Student: The target is Cupin 2 conserved barrel domain-containing protein: MTMISKDRDVAFHRKGWGYEKLMANSELYCGKLLVVETGLRCSIHFHKLKDETFYIQDGCIIMRVWEDDSHGWPTGPMVFLEEFPNIEHGSEFLMEKGDRLVIPPNTPHQFIGVDAQSTIIEISTQHFEDDSYRIQKGD

The starting nanobody, numbered sequentially along its chain, is: QVQLVESGGGLVRTGGSLRLSCAASGSKFKIFAFKWYRQAPGLQREWIATIWIGGIADYASSVEGRFTGSRENEETVYLYLNNLEPEDTAVYYCEVQESGSNPRYWGQGTQVTVSS

A model of the two together, with the target as the first chain:
């Protein structure tokens, strides 16, 4: 069934680092708009089910990624950076307008805003509220 | 190729301060991150700080509150070492990461020695 949704009716979530809008979430795919402010960051977290791609629509971010998935990842309300396995050996990318990065399941990641405001499009498989595993709290 | 020169190391007494610098040259791309590591005799290299583009920084818990990084310009960063302890004795290394490139570049290191 084809129907329109107005911007005011799109699910909106304010975050300590900015905000997100859930543009689509079906059993086939999910799309989110993420807006992050300079110097602020999301949690270091991973998903067990979601396969996602981050695309930079505007601005500039740092994306931190940890790709060793042969081990379990620690989770909890507070994990010090040096206690997080492979924290010092993570991959870090400067992502500018037009850049994209694929984040497969079981891949901890964190974005950090560099420009005054940066806009990210998240394209993914279906989003589930209980599929986010936080390693370190963000802003 | 990118060349790195760390400097500012030396001998200092407990409680003293030093300013290390890392100067990069020859970069074809924007340098987006400067990382500081140290290696004490007989120990593995330890990450201590990252200073990203835009002046954003993170520190290991072992140095947080005592060490402060700043980015002077696109090619130079400082690491201010305050309230130094003998356990801070190590060779301090800087690593540079360019945007648009996979290679990371290392300097030769600068010795910091903290006497009691």
């Amino acid at each position: 069934m084809t129907m329109i949704s107005k911007d005011r009716d799109v699910a909106f979530h304010r975050k300590g680092w900015g905000y997100e809008k859930l543009m689509a979430n079906s059993e086939l795919y999910c799309g989110k708009l993420l807006v992050v402010e300079t110097g602020l960051r999301c949690s270091i977290h991973f998903h067990k089910l979601k396969d996602e791609t981050f695309y930079i629509q505007d601005g500039c971010i740092i994306m931190r990624v940890w790709e060793d998935d042969s081990h379990g990842w620690p989770t909890g309300p507070m994990v010090f950076l040096e206690e997080f396995p492979n924290i010092e050996h993570g991959s870090e990318f400067l992502m500018e307008k037009g850049d994209r990065l694929v984040i497969p399941p079981n891949t901890p990641h964190q974005f950090i805003g560099v420009d005054a405001q940066s806009t990210i499009i998240e394209i993914s498989t279906q989003h589930f509220e209980d599929d986010s595993y936080r390693i370190q709290k963000g802003d | 190729q990118v060349q790195l020169v760390e400097s500012g190391g030396g001998l200092v007494r407990t409680g003293g301060s030093l300013r290390l610098s890392c100067a990069a040259s020859g970069s074809k791309f924007k340098i987006f991150a400067f990382k500081w590591y140290r290696q004490a005799p007989g120990l593995q290299r330890e990450w201590i700080a990252t200073i990203w583009i835009g002046g954003i920084a993170d520190y290991a818990s072992s140095v947080e509150g005592r060490f402060t990084g700043s980015r002077e310009n696109e090619e130079t960063v400082y690491l201010y070492l305050n309230n130094l302890e003998p356990e801070d004795t190590a060779v301090y290394y800087c690593e540079v990461q360019e945007s648009g490139s996979n290679p990371r570049y290392w300097g030769q290191g600068t010795q910091v020695t903290v006497s009691s």

Tutor: All structures and binding outcomes here are computed predictions that only experiments could confirm.

Student: How does the binder variant F32R+W52I+I53W+S99Y stack up against the starting template?

Tutor: Far behind it in predicted binding. In the template, binder F32 lies against target E92, F93 and L94, and binder W52 covers target I62, R64, E92 and I112. Binder I53 and S99 also meet target L94. The variant has no reliable pose, so no single change can be blamed.

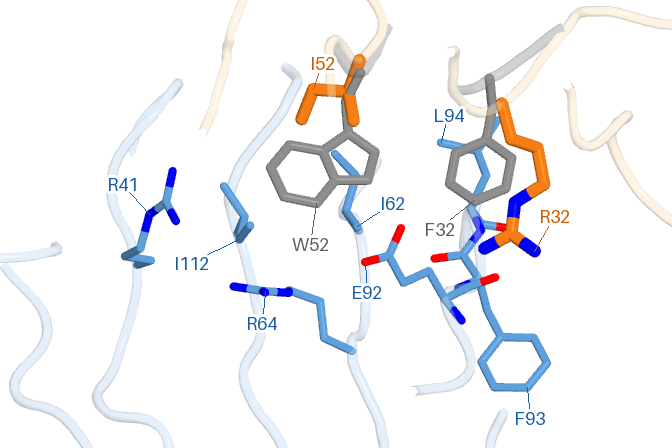
F32R+W52I is overlaid on the template's pose near target I62, E92 and L94, with old side chains gray, new ones orange and target residues blue. Only one of the repeated predictions is pictured each time, with dashes for its possible hydrogen bonds; only those that persist from model to model count as bonds in the text.

Student: Does K30L+W52S+Y59F+R104M favor binding or disfavor it?

Tutor: It is predicted to disfavor it strongly. Serine offers little of binder W52's packing surface, and methionine cannot reproduce binder R104's hydrogen bond to the target G90 backbone. Those losses may matter most, since binder K30 and Y59 make little or no contact, but no dependable pose emerges.

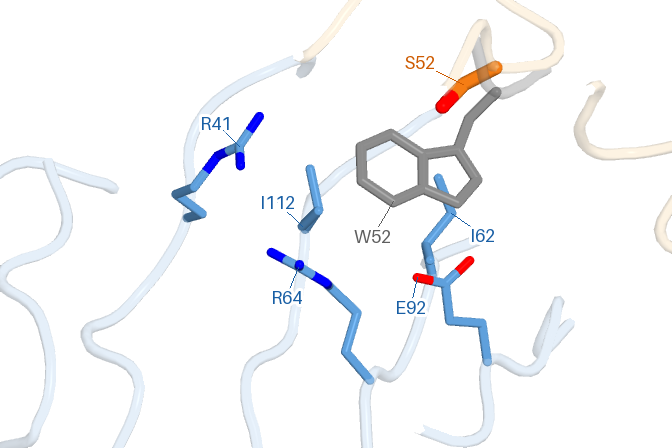
W52S is overlaid on the template's pose near target I62, R64, E92 and I112.

Student: If W52R alone were made, would the binder lose grip?

Tutor: No, its predicted grip tightens, and this becomes the template. The CDR2 arginine still rests on target I62 and adds a salt bridge to target E92. That pairing apparently outweighs the nearby positive charges of target R41 and R64, some lost packing, and the loss of binder K35's own bridge to E92.

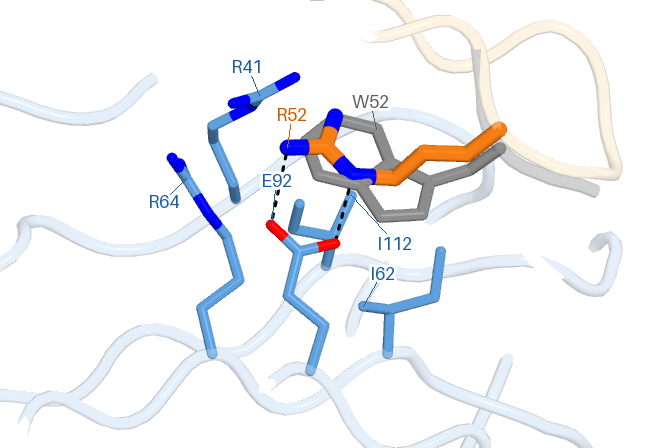
W52R is shown with target R41, I62, R64 and E92.

Student: Would D58E+S101N disrupt binding?

Tutor: Yes, predicted binding is severely disrupted, with no credible pose. Binder D58 in CDR2 forms a salt bridge with target R41, while binder S101 in CDR3 has no lasting contact. Glutamate keeps the charge, so the contacts don't explain the drop.

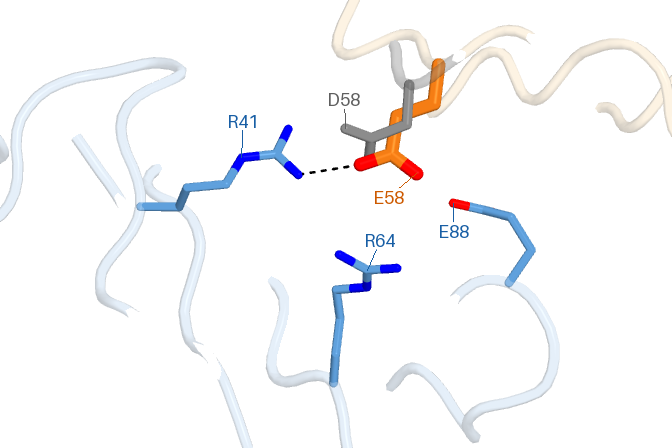
D58E is shown with target R41, R64 and E88.

Student: If the template acquires F29Y+I31L, which way would binding move?

Tutor: Upward, the prediction says, and both changes are kept. Neither CDR1 position steadily touches the target before or after. However, binder F32, I53 and S99 gain packing against target F93, V114 and L94 respectively, perhaps because the loops settle differently.

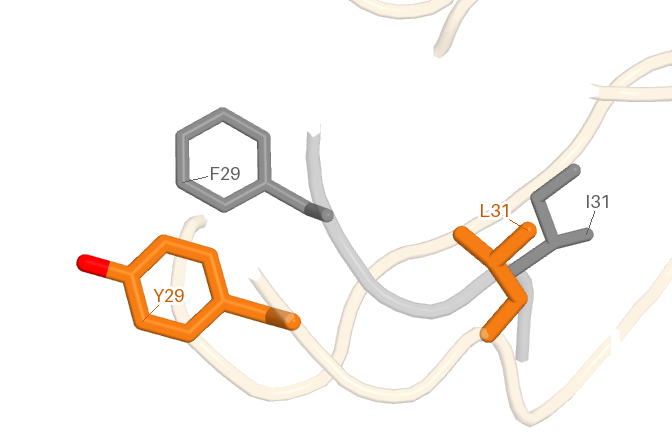
F29Y+I31L is shown with no target residue close enough to draw.

Student: Does I53E+Q97E bind more tightly or more loosely than the template?

Tutor: Far more loosely, as modelled, and without a settled pose. Binder I53 contacts target L94 and V114, and binder Q97 hydrogen-bonds to the target E92 backbone. The changes would plausibly put one negative charge on a hydrophobic patch and another beside an acidic residue.

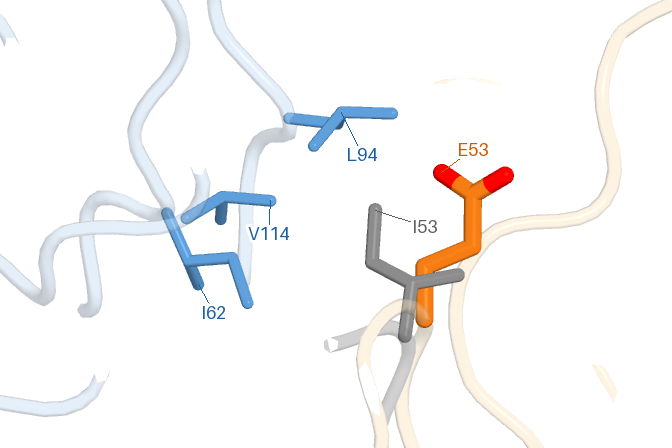
I53E is shown with target I62, L94 and V114.

Student: How does R52Q+D58Y stack up against the template?

Tutor: Far behind it in predicted binding. Binder R52 pairs with target E92, and binder D58 with target R41. Neutral replacements can form neither salt bridge, a likely cause, though the variant cannot be placed reliably.

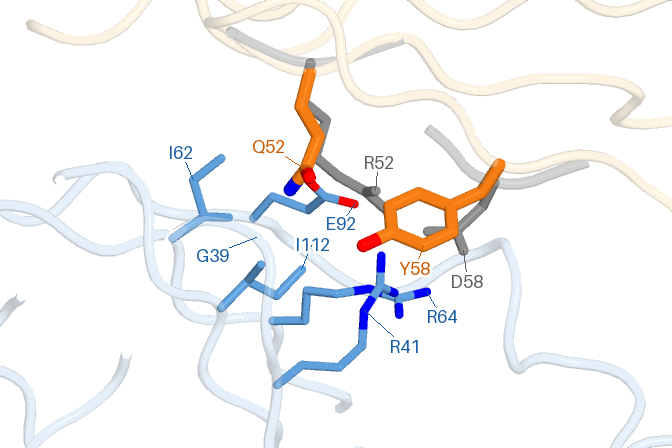
R52Q+D58Y is overlaid on the template's pose near target R41, R64 and E92.

Student: Does K30R+A33L+K35R+D58E favor binding or disfavor it?

Tutor: Neither, it seems from the prediction, so the template stays. Binder R30 adds a salt bridge to target E96, binder L33 packs against target E92, and binder E58 bridges target R64 as well as R41. Binder position 35 remains marginal. The extra contacts bring no net gain, but glutamate at 58 is evidently tolerable in this company.

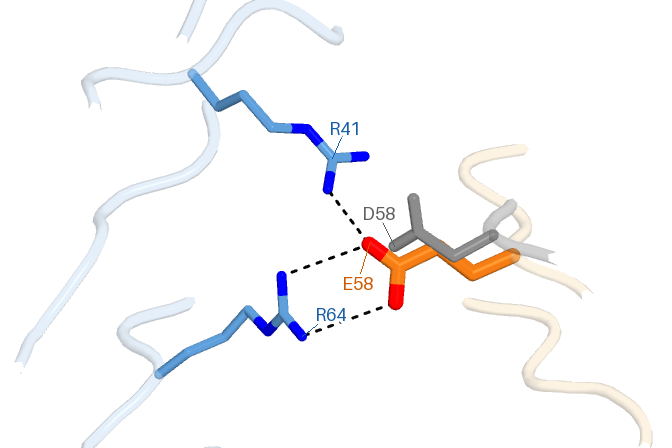
D58E is shown with target R41 and R64.

Student: If A33L+S101T were made, would the binder lose grip?

Tutor: No, its grip is expected to tighten, and this is the new template. In CDR1, alanine only grazes target E92, whereas the longer leucine rests against it. Binder T101, like the serine, makes no steady contact. Binder K30 gains a bridge to target E96 and binder R52 reaches target I112, while binder I53 leaves target L94. The leucine may fill a gap, but this step doesn't isolate it.

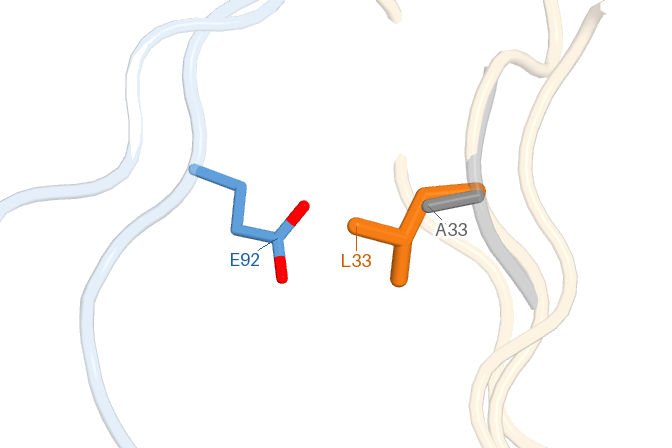
A33L is shown with target E92.

Student: Would K30R+G54A+G55N+A57I disrupt binding?

Tutor: No, it enhances predicted binding, and all four changes join the template. Binder R30 stays against target L94 but lacks the lysine's bridge to target E96. In CDR2, A54 just brushes target T38 and V114, N55 has no stable contact, and I57, like the alanine, skims target R41. These contacts don't explain the gain, though replacing two glycines might stiffen the loop.

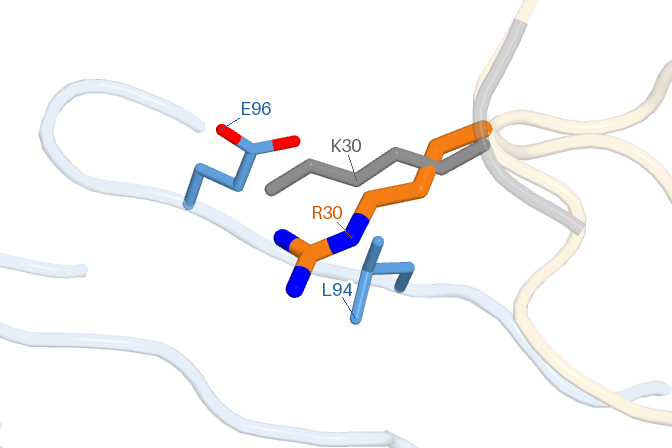
K30R is shown with target L94 and E96.

Student: If the template acquires L33Y+D58W+G100S+T101R, which way would binding move?

Tutor: Sharply downward, by prediction, leaving no trustworthy pose. Tryptophan cannot keep binder D58's salt bridge to target R41. Larger side chains may also crowd the places where binder L33 meets target E92 and binder T101 now meets target F93.

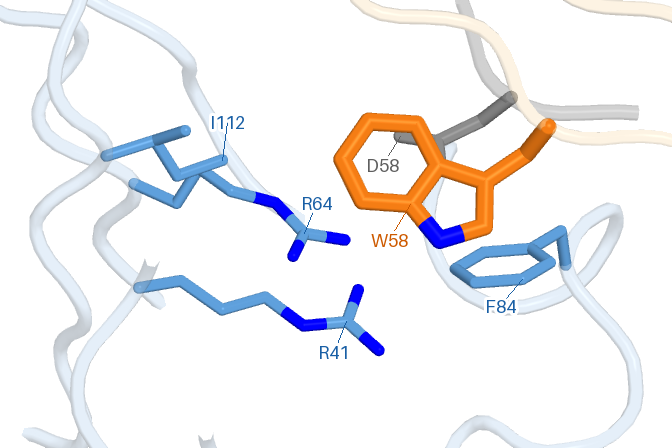
D58W is shown with target R41, R64, F84 and I112.

Student: Does F32G+D58E bind more tightly or more loosely than the template?

Tutor: Much more loosely, as computed. Binder F32 spans target I62, E92, F93 and L94, whereas glycine hardly reaches L94. Binder Q97 also loses its hydrogen bond to the target backbone. Binder E58 bridges target R41 and R64, as it did when tolerated earlier, so the missing ring is the likelier cause.

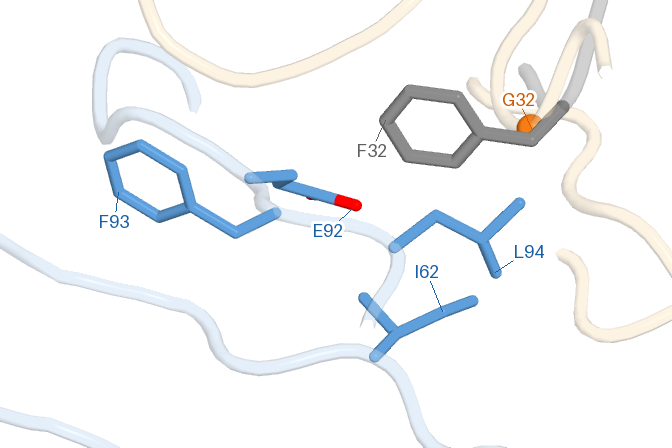
F32G is shown with target I62, E92, F93 and L94.

Student: How does L33V+I56F stack up against the template?

Tutor: Behind it in predicted binding. Binder V33 still contacts target E92. In CDR2, phenylalanine keeps I56's contacts with target G39 and V114 but loses target I112. A flat ring may fit that patch less well than a branched chain, although the smaller valine could also contribute.

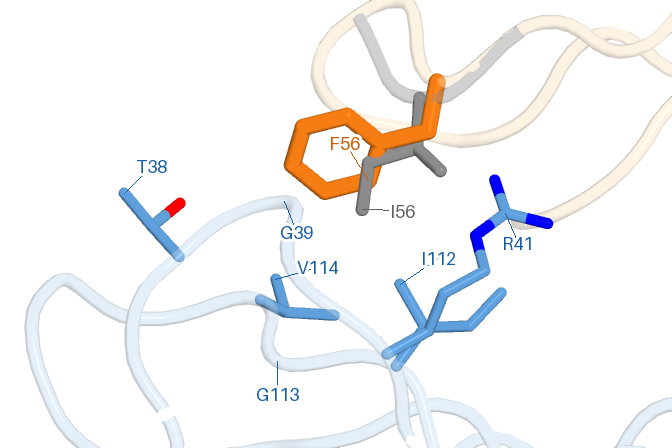
I56F is shown with target G39, I112 and V114.

Student: Does R52Y+I53L+D58N+R104K favor binding or disfavor it?

Tutor: It disfavors predicted binding. Binder Y52 lies against target I62, E92 and I112 and hydrogen-bonds to target R64 and E92, while binder N58 hydrogen-bonds to target R41. Binder L53 keeps the isoleucine's partners, and position 104 loses only faint contact. Trading the salt bridges at 52 and 58 for hydrogen bonds may be the cost, even though binder K35 regains its bridge to target E92.

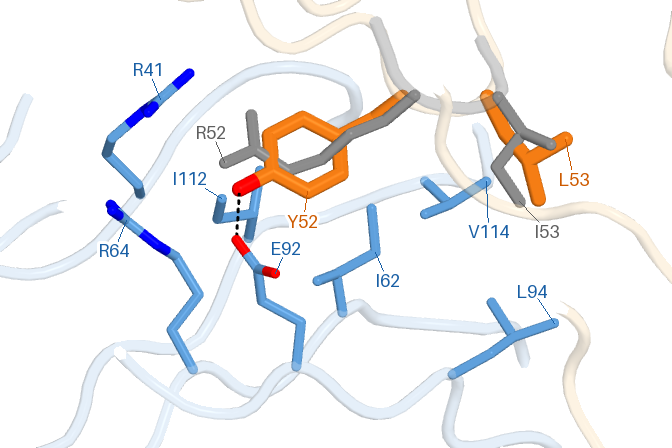
R52Y+I53L is shown with target I62, R64, E92, L94 and V114.

Student: If R52K+D58G+G100Y+T101I were made, would the binder lose grip?

Tutor: Yes, its predicted grip loosens greatly, and its placement is uncertain. Lysine keeps the charge that suits target E92, but glycine removes binder D58's bridge to target R41. The bulkier CDR3 residues near target F93 could add to the damage.

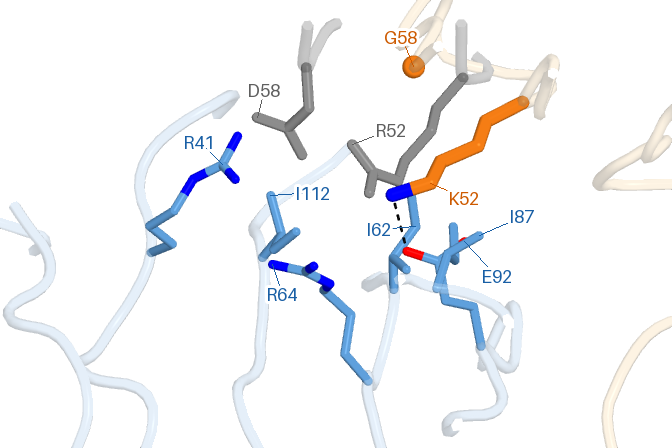
R52K+D58G is shown with target R41, R64 and E92.

Student: Would F32M+I53E disrupt binding?

Tutor: Yes, modelled binding weakens. Binder M32 retains all of the phenylalanine's partners, but binder E53 scarcely reaches target L94 and V114, where isoleucine packs. A carboxylate probably suits that greasy patch poorly, though losing the aromatic ring may count too.

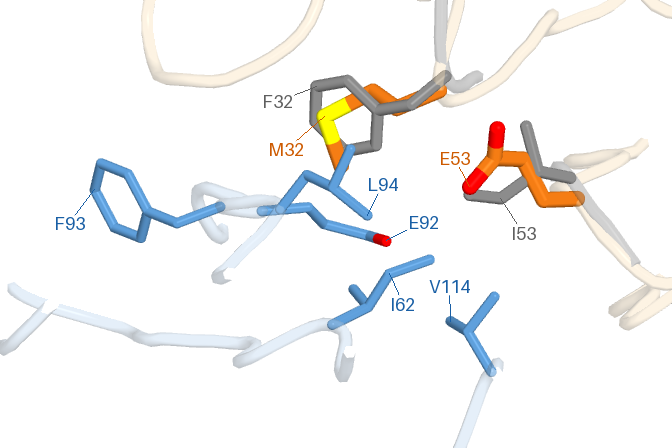
F32M+I53E is shown with target I62, F93, L94 and V114.

Student: If the template acquires F32S+R52E+I56V+T101D, which way would binding move?

Tutor: Steeply downward, the prediction says, with no convincing pose. Binder positions 32 and 56 lose hydrophobic bulk, and position 101 brings a charge toward target F93. Glutamate at binder position 52 would presumably repel target E92, which the arginine attracts.

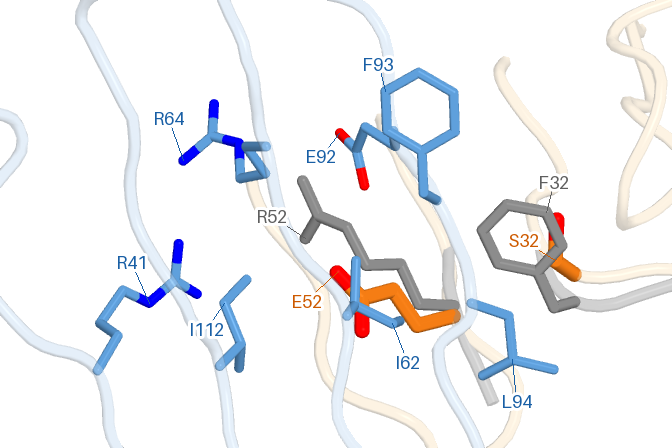
R52E+F32S is overlaid on the template's pose near target I62, E92, F93 and L94.

Student: Which design is best overall?

Tutor: The template carrying F29Y+K30R+I31L+A33L+W52R+G54A+G55N+A57I+S101T, which is predicted to bind far better than the start and has a confidently modelled interface.

Its sequence is: QVQLVESGGGLVRTGGSLRLSCAASGSKYRLFLFKWYRQAPGLQREWIATIRIANIIDYASSVEGRFTGSRENEETVYLYLNNLEPEDTAVYYCEVQESGTNPRYWGQGTQVTVSS

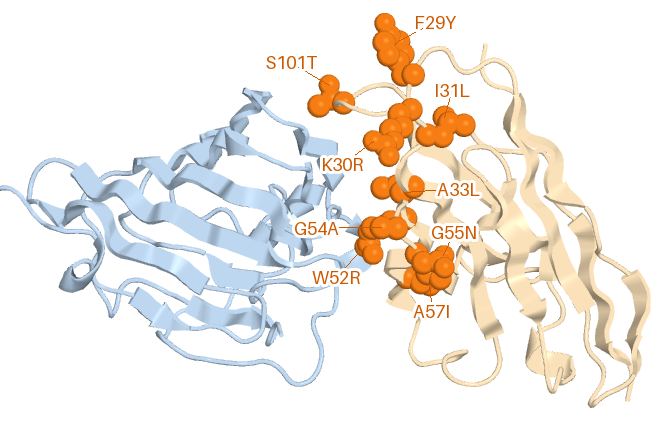
The final complex is shown with the target pale blue, the binder pale orange and side chains that differ from the start as orange spheres.

Student: What does this target want from a binder?

Tutor: The predictions favor hydrophobic packing beside matched charges. Binder position 32 suits a large nonpolar side chain, such as phenylalanine, across target I62, E92, F93 and L94. Branched aliphatic residues suit binder 53, against target L94 and V114, and binder 56, against target G39, I112 and V114. Binder R52, the only change tested alone, pairs with target E92, and an acid at binder 58 pairs with target R41.

Around that core, binder L33 and Q97 hold target E92 through packing and a backbone hydrogen bond. Binder R30 and S99 meet target L94, binder T101 meets target F93, and the binder's framework W47 meets target E88.

The predictions argue against a tiny residue at binder 32, glutamate at 53, a ring at 56, or removing the charge at 52 or 58, though each of those warnings comes from changes made in combination.